The target is 2-amino-4-hydroxy-6-hydroxymethyldihydropteridine pyrophosphokinase.

Target sequence: MTLAAVALGANLGDAAATVNEAFARLDLLPATRVIARSPRYRTAPVGYAGQPDFINAAALVETTLDADALLAALLEIESDCGRVRTFRNAPRTLDLDLLTWGELVRDDRALTLPHPRMHERAFVLAPLADIAPDLSVPGRGRVAELLSVLDCSGVERID

Starting minibinder sequence: MFEELFEEIFRIFDELLRNNPEKFEEFMEEFEEIKEELRGIYPVPNFDDTFARARYYFRQRYYR

Modelled complex:
Amino acid sequence: MTLAAVALGANLGDAAATVNEAFARLDLLPATRVIARSPRYRTAPVGYAGQPDFINAAALVETTLDADALLAALLEIESDCGRVRTFRNAPRTLDLDLLTWGELVRDDRALTLPHPRMHERAFVLAPLADIAPDLSVPGRGRVAELLSVLDCSGVERID
Amino acid sequence: MFEELFEEIFRIFDELLRNNPEKFEEFMEEFEEIKEELRGIYPVPNFDDTFARARYYFRQRYYR
Repeated sequence: MTLAAVALGANLGDAAATVNEAFARLDLLPATRVIARSPRYRTAPVGYAGQPDFINAAALVETTLDADALLAALLEIESDCGRVRTFRNAPRTLDLDLLTWGELVRDDRALTLPHPRMHERAFVLAPLADIAPDLSVPGRGRVAELLSVLDCSGVERID
Repeated sequence: MFEELFEEIFRIFDELLRNNPEKFEEFMEEFEEIKEELRGIYPVPNFDDTFARARYYFRQRYYR
């Protein structure tokens, strides 16, 4: 069994319900179960004016899937929960990002782990810190320490 | 995974970003819009999986 961290984000339709559905779908994956679900956060959108706020969250899962198989499963959930065709700068239905998979470090086109930008993103680290403050991000440090140096304005816990 | 489709997606997106890195989110939308055009060029069984993996790669690196 390997511990993996997953980031969730949605801003189209009932985004809070979409995030809840994604948690449920993660728990139904083969050889995988959700062991922690973060509170949900509201985050101001970047780029396109008029977009709804994002709902962001994080999950910890235990899995025997390898990292490539887990990513493939996450992308299937995204496909099932949304459709890709939207107008320019349109809201997205669901993003699932694989943040960490154990201590694995990968840096290739098929998979990059740990997630290459998570240490810069308050909307990722804030919910993750609620459930795994001591989780080590390989090469970067602990989640709580990484969060402590970020500007969290615009990231609001709603649960 | 079909290397030709993966390399073509990477080439298109890399070319767009090289000259206009500040327009990342706009280019992610264009990437989604050309999906069906690419499907016509690369009608392979794993098209959706390959496209989704390429989209994920660029989302990880360039989405803010």

All structures and effects on binding described here are computed predictions, and none has been measured.

Step 1 changes Glu26 to Asp and Met28 to Gly, both in the binder's second helix, where neither has a lasting contact with the target. Predicted affinity is essentially unchanged, and the starting design is kept. Asp26 lies against target Tyr48 without evident benefit, while Gly28 stays out of contact.

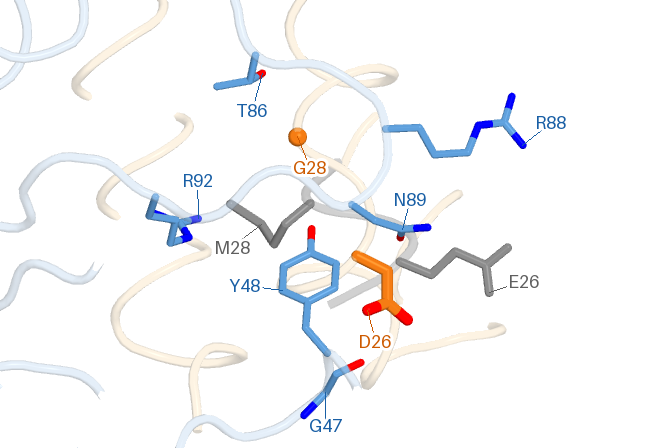
Glu26 to Asp and Met28 to Gly near target Tyr48, Asn89 and Arg92, with old side chains in gray, new ones in orange and target residues in blue. In every panel, a dashed line is a polar contact in that particular model; a bond that most other predictions lack is treated as absent in the text.

Step 2 changes Phe6 to Leu in the first helix and Met28 to Pro in the second. Only Phe6 touches the target, resting on its Arg109. The pair is predicted to be harmless but brings no gain and is not kept. Neither new residue holds a contact, and binder Arg53 loses its salt bridge to target Asp68, while binder Arg61 settles against target Thr112. The lost interactions appear dispensable.

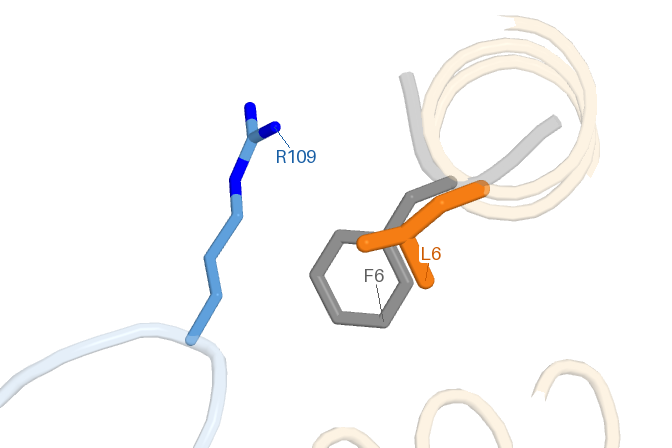
Phe6 to Leu beside target Arg109.

In step 3, the third helix takes two changes, Arg55 to Val and Arg59 to Leu. Arg55 sits near the like-charged target Arg92, whereas Arg59 forms salt bridges with target Glu78, Asp95 and Asp97 and a hydrogen bond to the backbone of target Leu96. Predicted affinity falls sharply, and both changes are dropped. The variant cannot be placed reliably on the target, so there are no new contacts to interpret. Removing a positive charge from an acidic patch is a possible cause, but this pair does not isolate it.

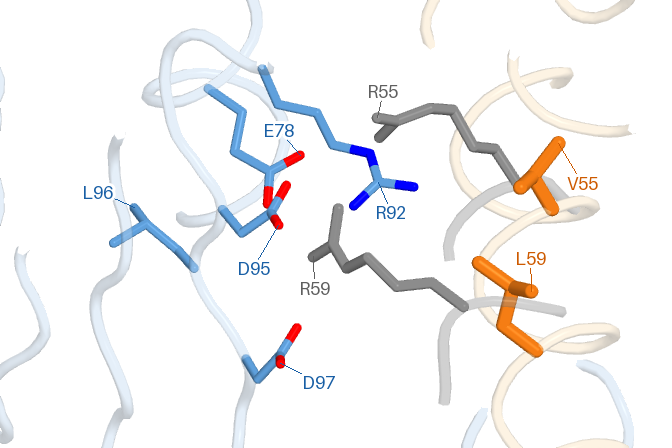
Arg55 to Val and Arg59 to Leu, overlaid on the earlier design's pose, with target Glu78, Arg92, Asp95 and Asp97.

Step 4 combines Phe6 to Tyr with Glu29 to Leu. Phe6 leans on target Arg109, and Glu29, in the second helix, on target Asn89. Predicted binding is about as strong as before, so the starting design stays. Tyr6 only grazes target Arg109, as Leu29 does target Pro91. Binder Arg64 gains hydrogen bonds to target Thr43 and Asn56 while binder Arg53 loses its salt bridge, so gains and losses may cancel.

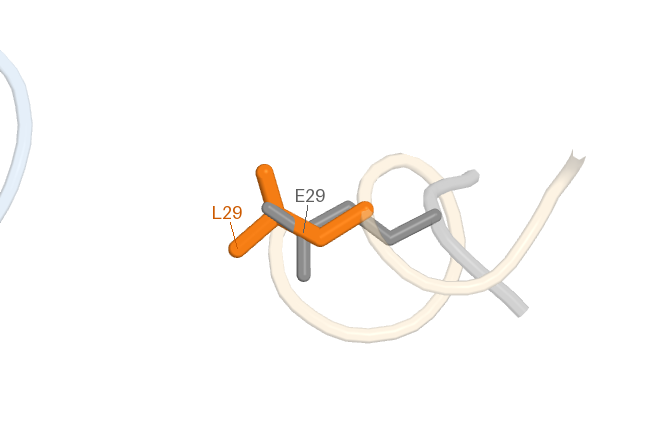
Glu29 to Leu, with the old binder overlaid on the new pose and no target residue near enough to draw.

Step 5 changes Phe10 to Asp in the first helix and Tyr63 to Ile in the C-terminal tail. Phe10 covers target Arg109; Tyr63 lies against and hydrogen-bonds to target Arg92, with its backbone bonded to target Arg121. The pair is predicted to destabilize the complex and is discarded. Asp10 finds no lasting partner, and Ile63 makes only backbone hydrogen bonds, to target Arg117 and Arg121. Aromatic rings pack well against arginine, so losing either ring could account for the decline.

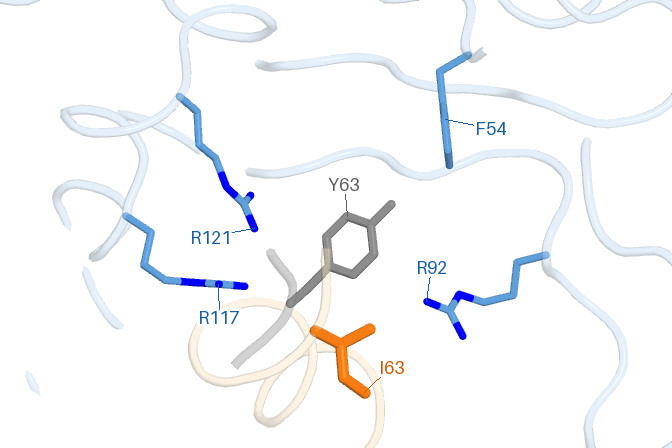
Tyr63 to Ile with target Phe54, Arg92, Arg117 and Arg121.

Step 6 pairs Glu26 to Asn, at a position out of contact, with Arg59 to Val, at the residue bridging target Glu78, Asp95 and Asp97. Predicted affinity holds roughly level, and the pair is not adopted. Neither new residue engages the target, although binder Met28 now meets target Arg92 and binder Arg61 meets target Pro116. The salt bridges may be worth less than they appear, since burying charges costs hydration. Their loss alone is therefore unlikely to explain step 3.

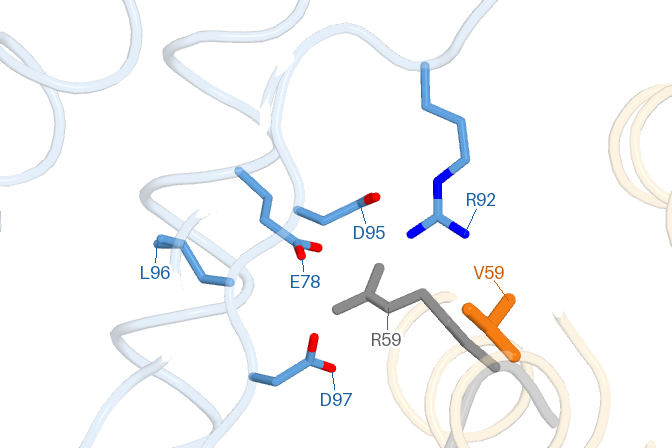
Arg59 to Val with target Glu78, Asp95, Leu96 and Asp97.

Step 7 changes Lys23 to Leu, in the loop before the second helix, and Tyr63 to Trp. Lys23 has no regular partner, while the Tyr63 side chain engages target Arg92. Predicted affinity rises greatly, and this becomes the best design so far. Trp63 packs against target Phe54 and Phe123, and its backbone hydrogen-bonds to target Arg117 and Arg121. Leu23 stays out of contact, and binder Arg53 lets go of target Asp68. The large indole reaching an aromatic patch is the likely source of the gain, since Ile63 makes the same backbone bonds without that packing, although the two changes are not tested separately.

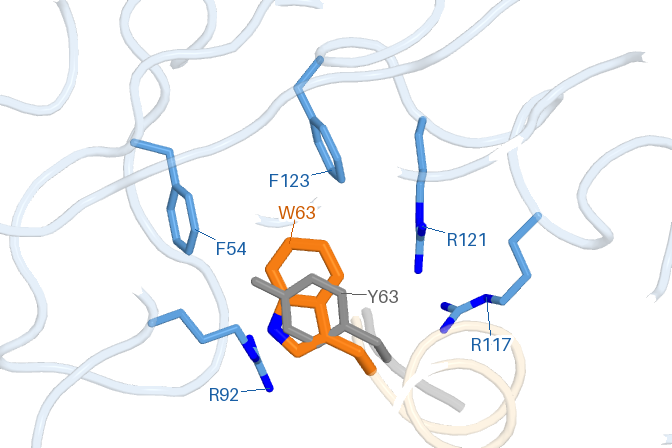
Tyr63 to Trp among target Phe54, Arg92, Arg117, Arg121 and Phe123.

Step 8, built on that design, changes Tyr56 to Gln and Arg59 to His in the third helix. Tyr56 rests on target Leu71, Leu75 and Asp97 and hydrogen-bonds to the backbone of target Leu98; Arg59 occupies the acidic patch. Predicted binding is much weaker, and neither change is retained. Gln56 reaches only the two leucines, and His59 touches target Asp95 without salt bridges. Because valine is tolerated at position 59 in step 6, losing the tyrosine is the more plausible cause.

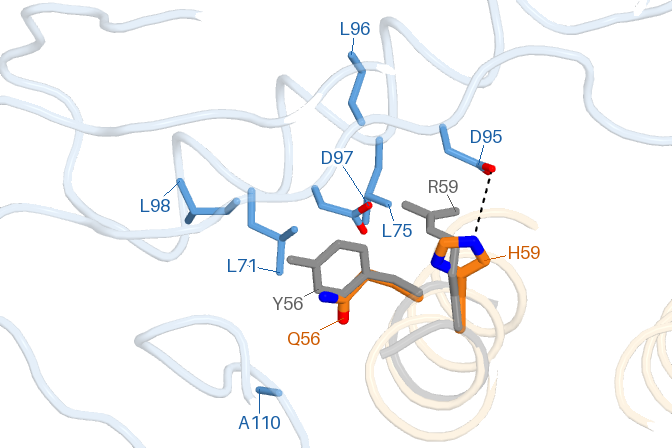
Tyr56 to Gln and Arg59 to His with target Leu71, Leu75, Asp95, Asp97 and Leu98.

Step 9 introduces Phe10 to Pro and Arg64 to Asn. Phe10 lies on target Arg109, while the terminal Arg64 contacts target Val46 and Phe123 and bonds through its backbone to target Arg117 and Arg121. The combination is predicted to be very harmful and is set aside. Pro10 loses contact, whereas Asn64 touches target Phe123 and hydrogen-bonds to target Arg117. The binder also shifts, bringing its second helix against target Arg109, perhaps because proline distorts the first helix.

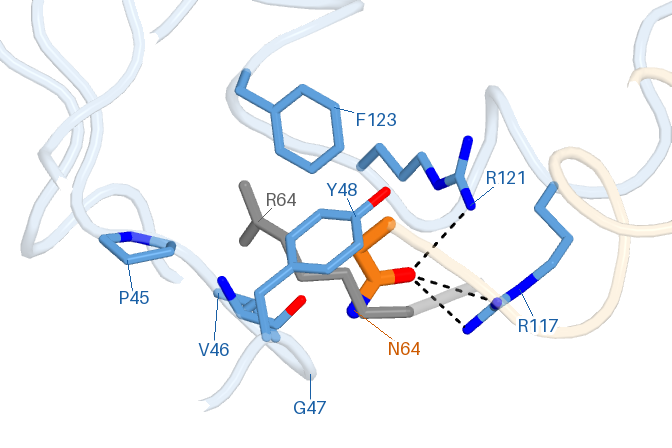
Arg64 to Asn with target Val46, Arg117, Arg121 and Phe123.

In step 10, the changes are Glu22 to Lys in a loop and Ala52 to Leu in the third helix. The original residues just brush target Gly47 and Leu75, respectively. Predicted affinity decreases steeply, so the step 7 design stands. Lys22 has no lasting contact, Leu52 still only skims target Leu75, and binder Trp63 loses its contacts with target Phe123 and Arg117. That disturbance may be the cost, but the local contacts do not explain how it arises.

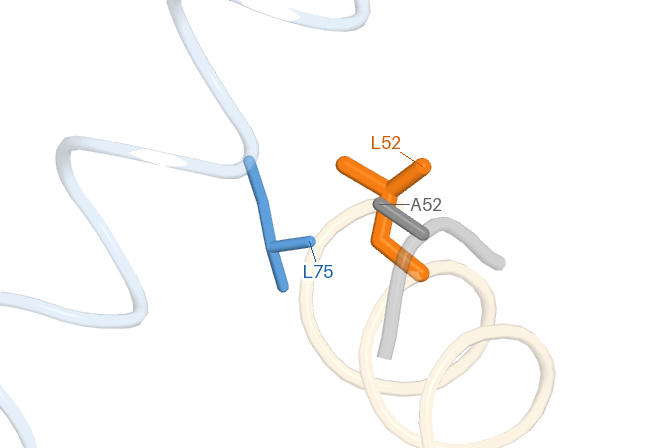
Ala52 to Leu beside target Leu75.

Step 11 changes Phe6 to Tyr and Glu25 to Tyr. By now Phe6 touches target Arg109 only lightly, and Glu25, in the second helix, lies against target Tyr48. Predicted binding is weaker, and the pair is dropped. Each tyrosine packs against its predecessor's partner, but binder Trp63 loses its backbone bond to target Arg117. Since Tyr6 is tolerated in step 4, suspicion falls more on the bulkier residue at position 25.

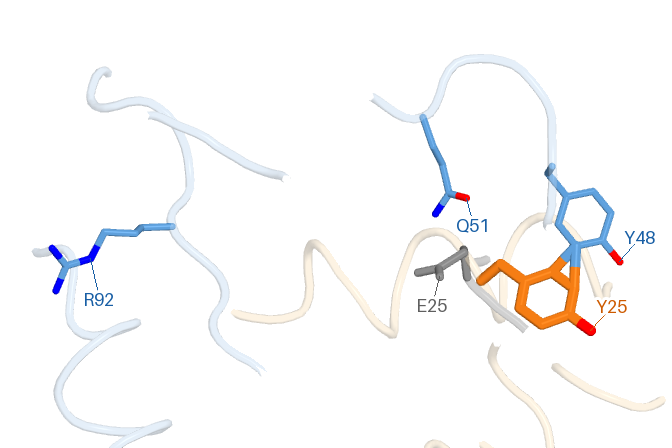
Glu25 to Tyr with target Tyr48, Gln51 and Arg92.

Step 12 changes Glu29 to His and Gln60 to Ser. Glu29 grazes target Tyr48; Gln60, in the third helix, sits against target His115 and Pro116 and hydrogen-bonds to the backbone of target Thr112. The pair is predicted to stabilize the complex and is carried forward in the best design so far. Ser60 keeps the packing without the hydrogen bond, His29 makes no lasting contact, and binder Glu25 gains a hydrogen bond to target Gln51. A smaller residue at position 60 may let the binder seat better, though either change could be responsible.

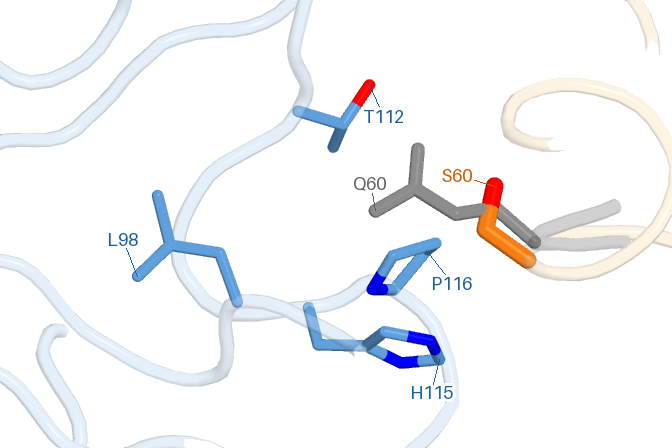
Gln60 to Ser with target Leu98, Thr112, His115 and Pro116.

Step 13 changes Tyr56 to Met and Arg64 to Ile. Tyr56 still contacts target Leu71, Leu75, Asp97 and Leu98, and Arg64 now rests only on target Val46. Predicted affinity falls, and the step 12 design is retained. Ile64 moves to target Tyr48, and Met56 keeps target Leu71 and Leu75 but loses the other contacts, including the hydrogen bond. Hydrophobic packing alone may be insufficient at position 56, although the terminal change could also contribute.

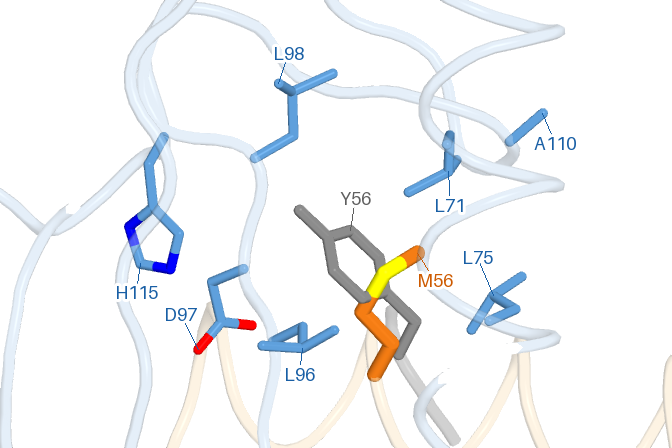
Tyr56 to Met with target Leu71, Leu75, Asp97 and Leu98.

Step 14 combines Tyr56 to His, at that same leucine-lined site, with Ser60 to Met, where serine meets target His115 and Pro116. These changes are predicted to destabilize the complex severely and are not kept. His56 touches target Leu71 and Leu75 but misses the backbone of target Leu98, while Met60 extends its packing to target Thr112. The shorter ring probably cannot match tyrosine's reach, and methionine may crowd its site.

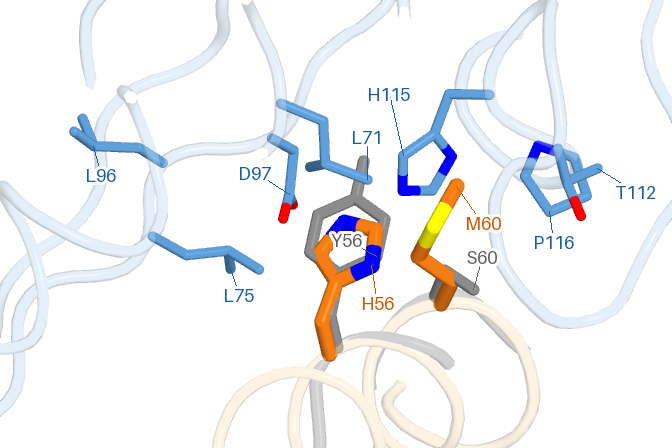
Tyr56 to His and Ser60 to Met with target Leu71, Leu75, Thr112, His115 and Pro116.

Step 15 changes Glu36 to Gln, at a second-helix position without a target partner, and Ser60 to Tyr, against target His115 and Pro116. Predicted affinity decreases, leaving the best design so far as it is. Gln36 stays free, and Tyr60 adds packing and a hydrogen bond to target Thr112. However, neighboring binder Arg61 loses its hydrogen bonds to target Thr112 and Arg117, suggesting that the large ring gains contacts at its neighbor's expense.

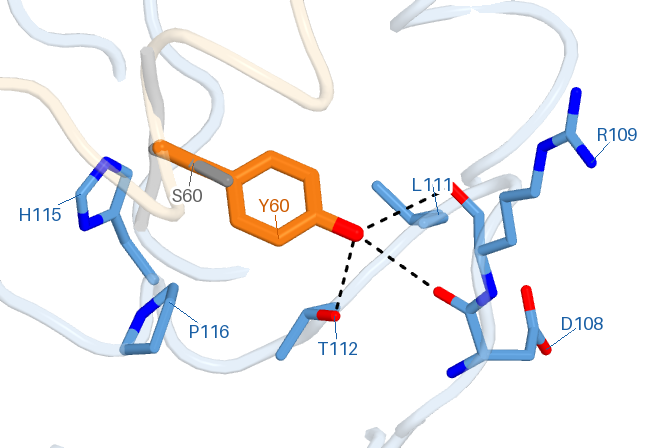
Ser60 to Tyr with target Arg109, Thr112, His115 and Pro116.

In step 16, Glu22 to Asp accompanies Arg64 to Phe. Glu22 lightly touches target Gly47, and Arg64 lies on target Val46. Predicted binding is far weaker, and both changes are discarded. Asp22 brushes target Tyr48, Phe64 offers only a backbone hydrogen bond to target Arg121, and binder Trp63 comes away from target Phe123. An adjacent aromatic ring may interfere with the seating of the tryptophan.

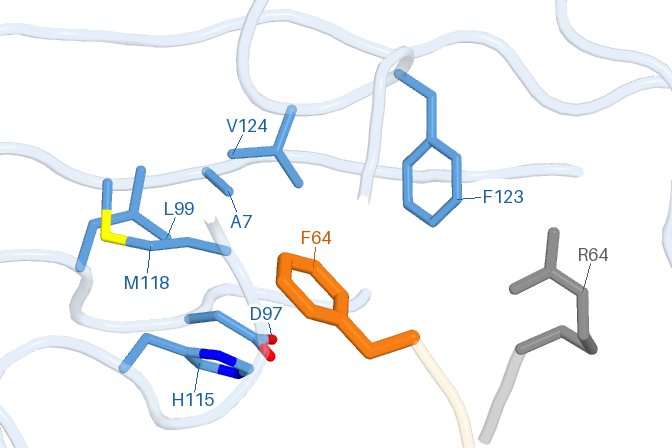
Arg64 to Phe, with the old binder overlaid on the new pose, near target Asp97, His115, Met118 and Phe123.

Step 17 changes Tyr57 to Glu in the third helix and Arg64 to Leu, replacing residues that rest on target Arg109 and Val46, respectively. The pair is predicted to be strongly harmful and is not adopted. Glu57 touches target Arg109 without forming a salt bridge, Leu64 turns to target Tyr48, and binder Glu25 and Arg61 lose their hydrogen bonds to target Gln51 and Thr112. Both the missing ring and the rearranged tail may contribute.

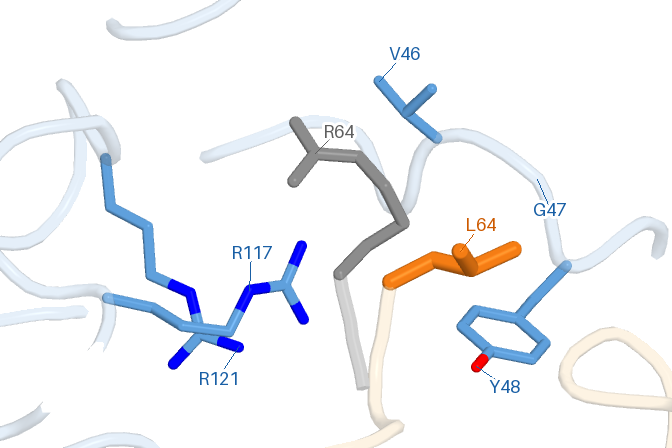
Arg64 to Leu with target Val46, Tyr48, Arg117 and Arg121.

The best design overall is that of step 12, which carries Lys23 to Leu, Glu29 to His, Gln60 to Ser and Tyr63 to Trp. Its predicted binding is much stronger than that of the starting design, and its interface is modelled with confidence.

Final sequence: MFEELFEEIFRIFDELLRNNPELFEEFMHEFEEIKEELRGIYPVPNFDDTFARARYYFRSRYWR

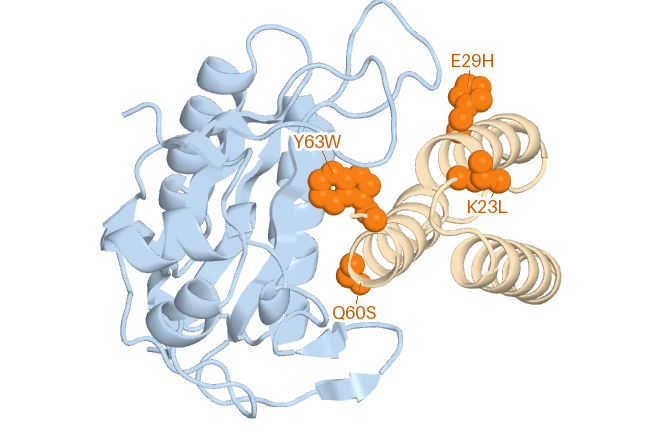
The whole final complex, with the target in pale blue, the binder in pale orange and side chains that differ from the start as orange spheres.

The predictions favor an interface carried by the binder's third helix and tail, although paired changes make each assignment an inference. Position 63 is best served by tryptophan, which reaches target Phe54 and Phe123. Position 56 favors tyrosine, combining packing against target Leu71 and Leu75 with a hydrogen bond to the backbone of target Leu98. A small residue such as serine suits position 60, and arginine is preferred at position 64, where every replacement accompanies weaker predicted binding. In support, binder Glu7, Phe10 and Tyr57 surround target Arg109, binder Glu25 meets target Tyr48 and Gln51, and binder Arg61 bonds to target Thr112 and Arg117. Binder Arg59 complements the target's acidic patch but appears replaceable by valine.

The predictions argue against bulk at position 60, against removing the aromatic rings at positions 10, 56 and 57, and against changes, even distant ones, that loosen binder Trp63. A new contact seems to offer little when it displaces those already in place.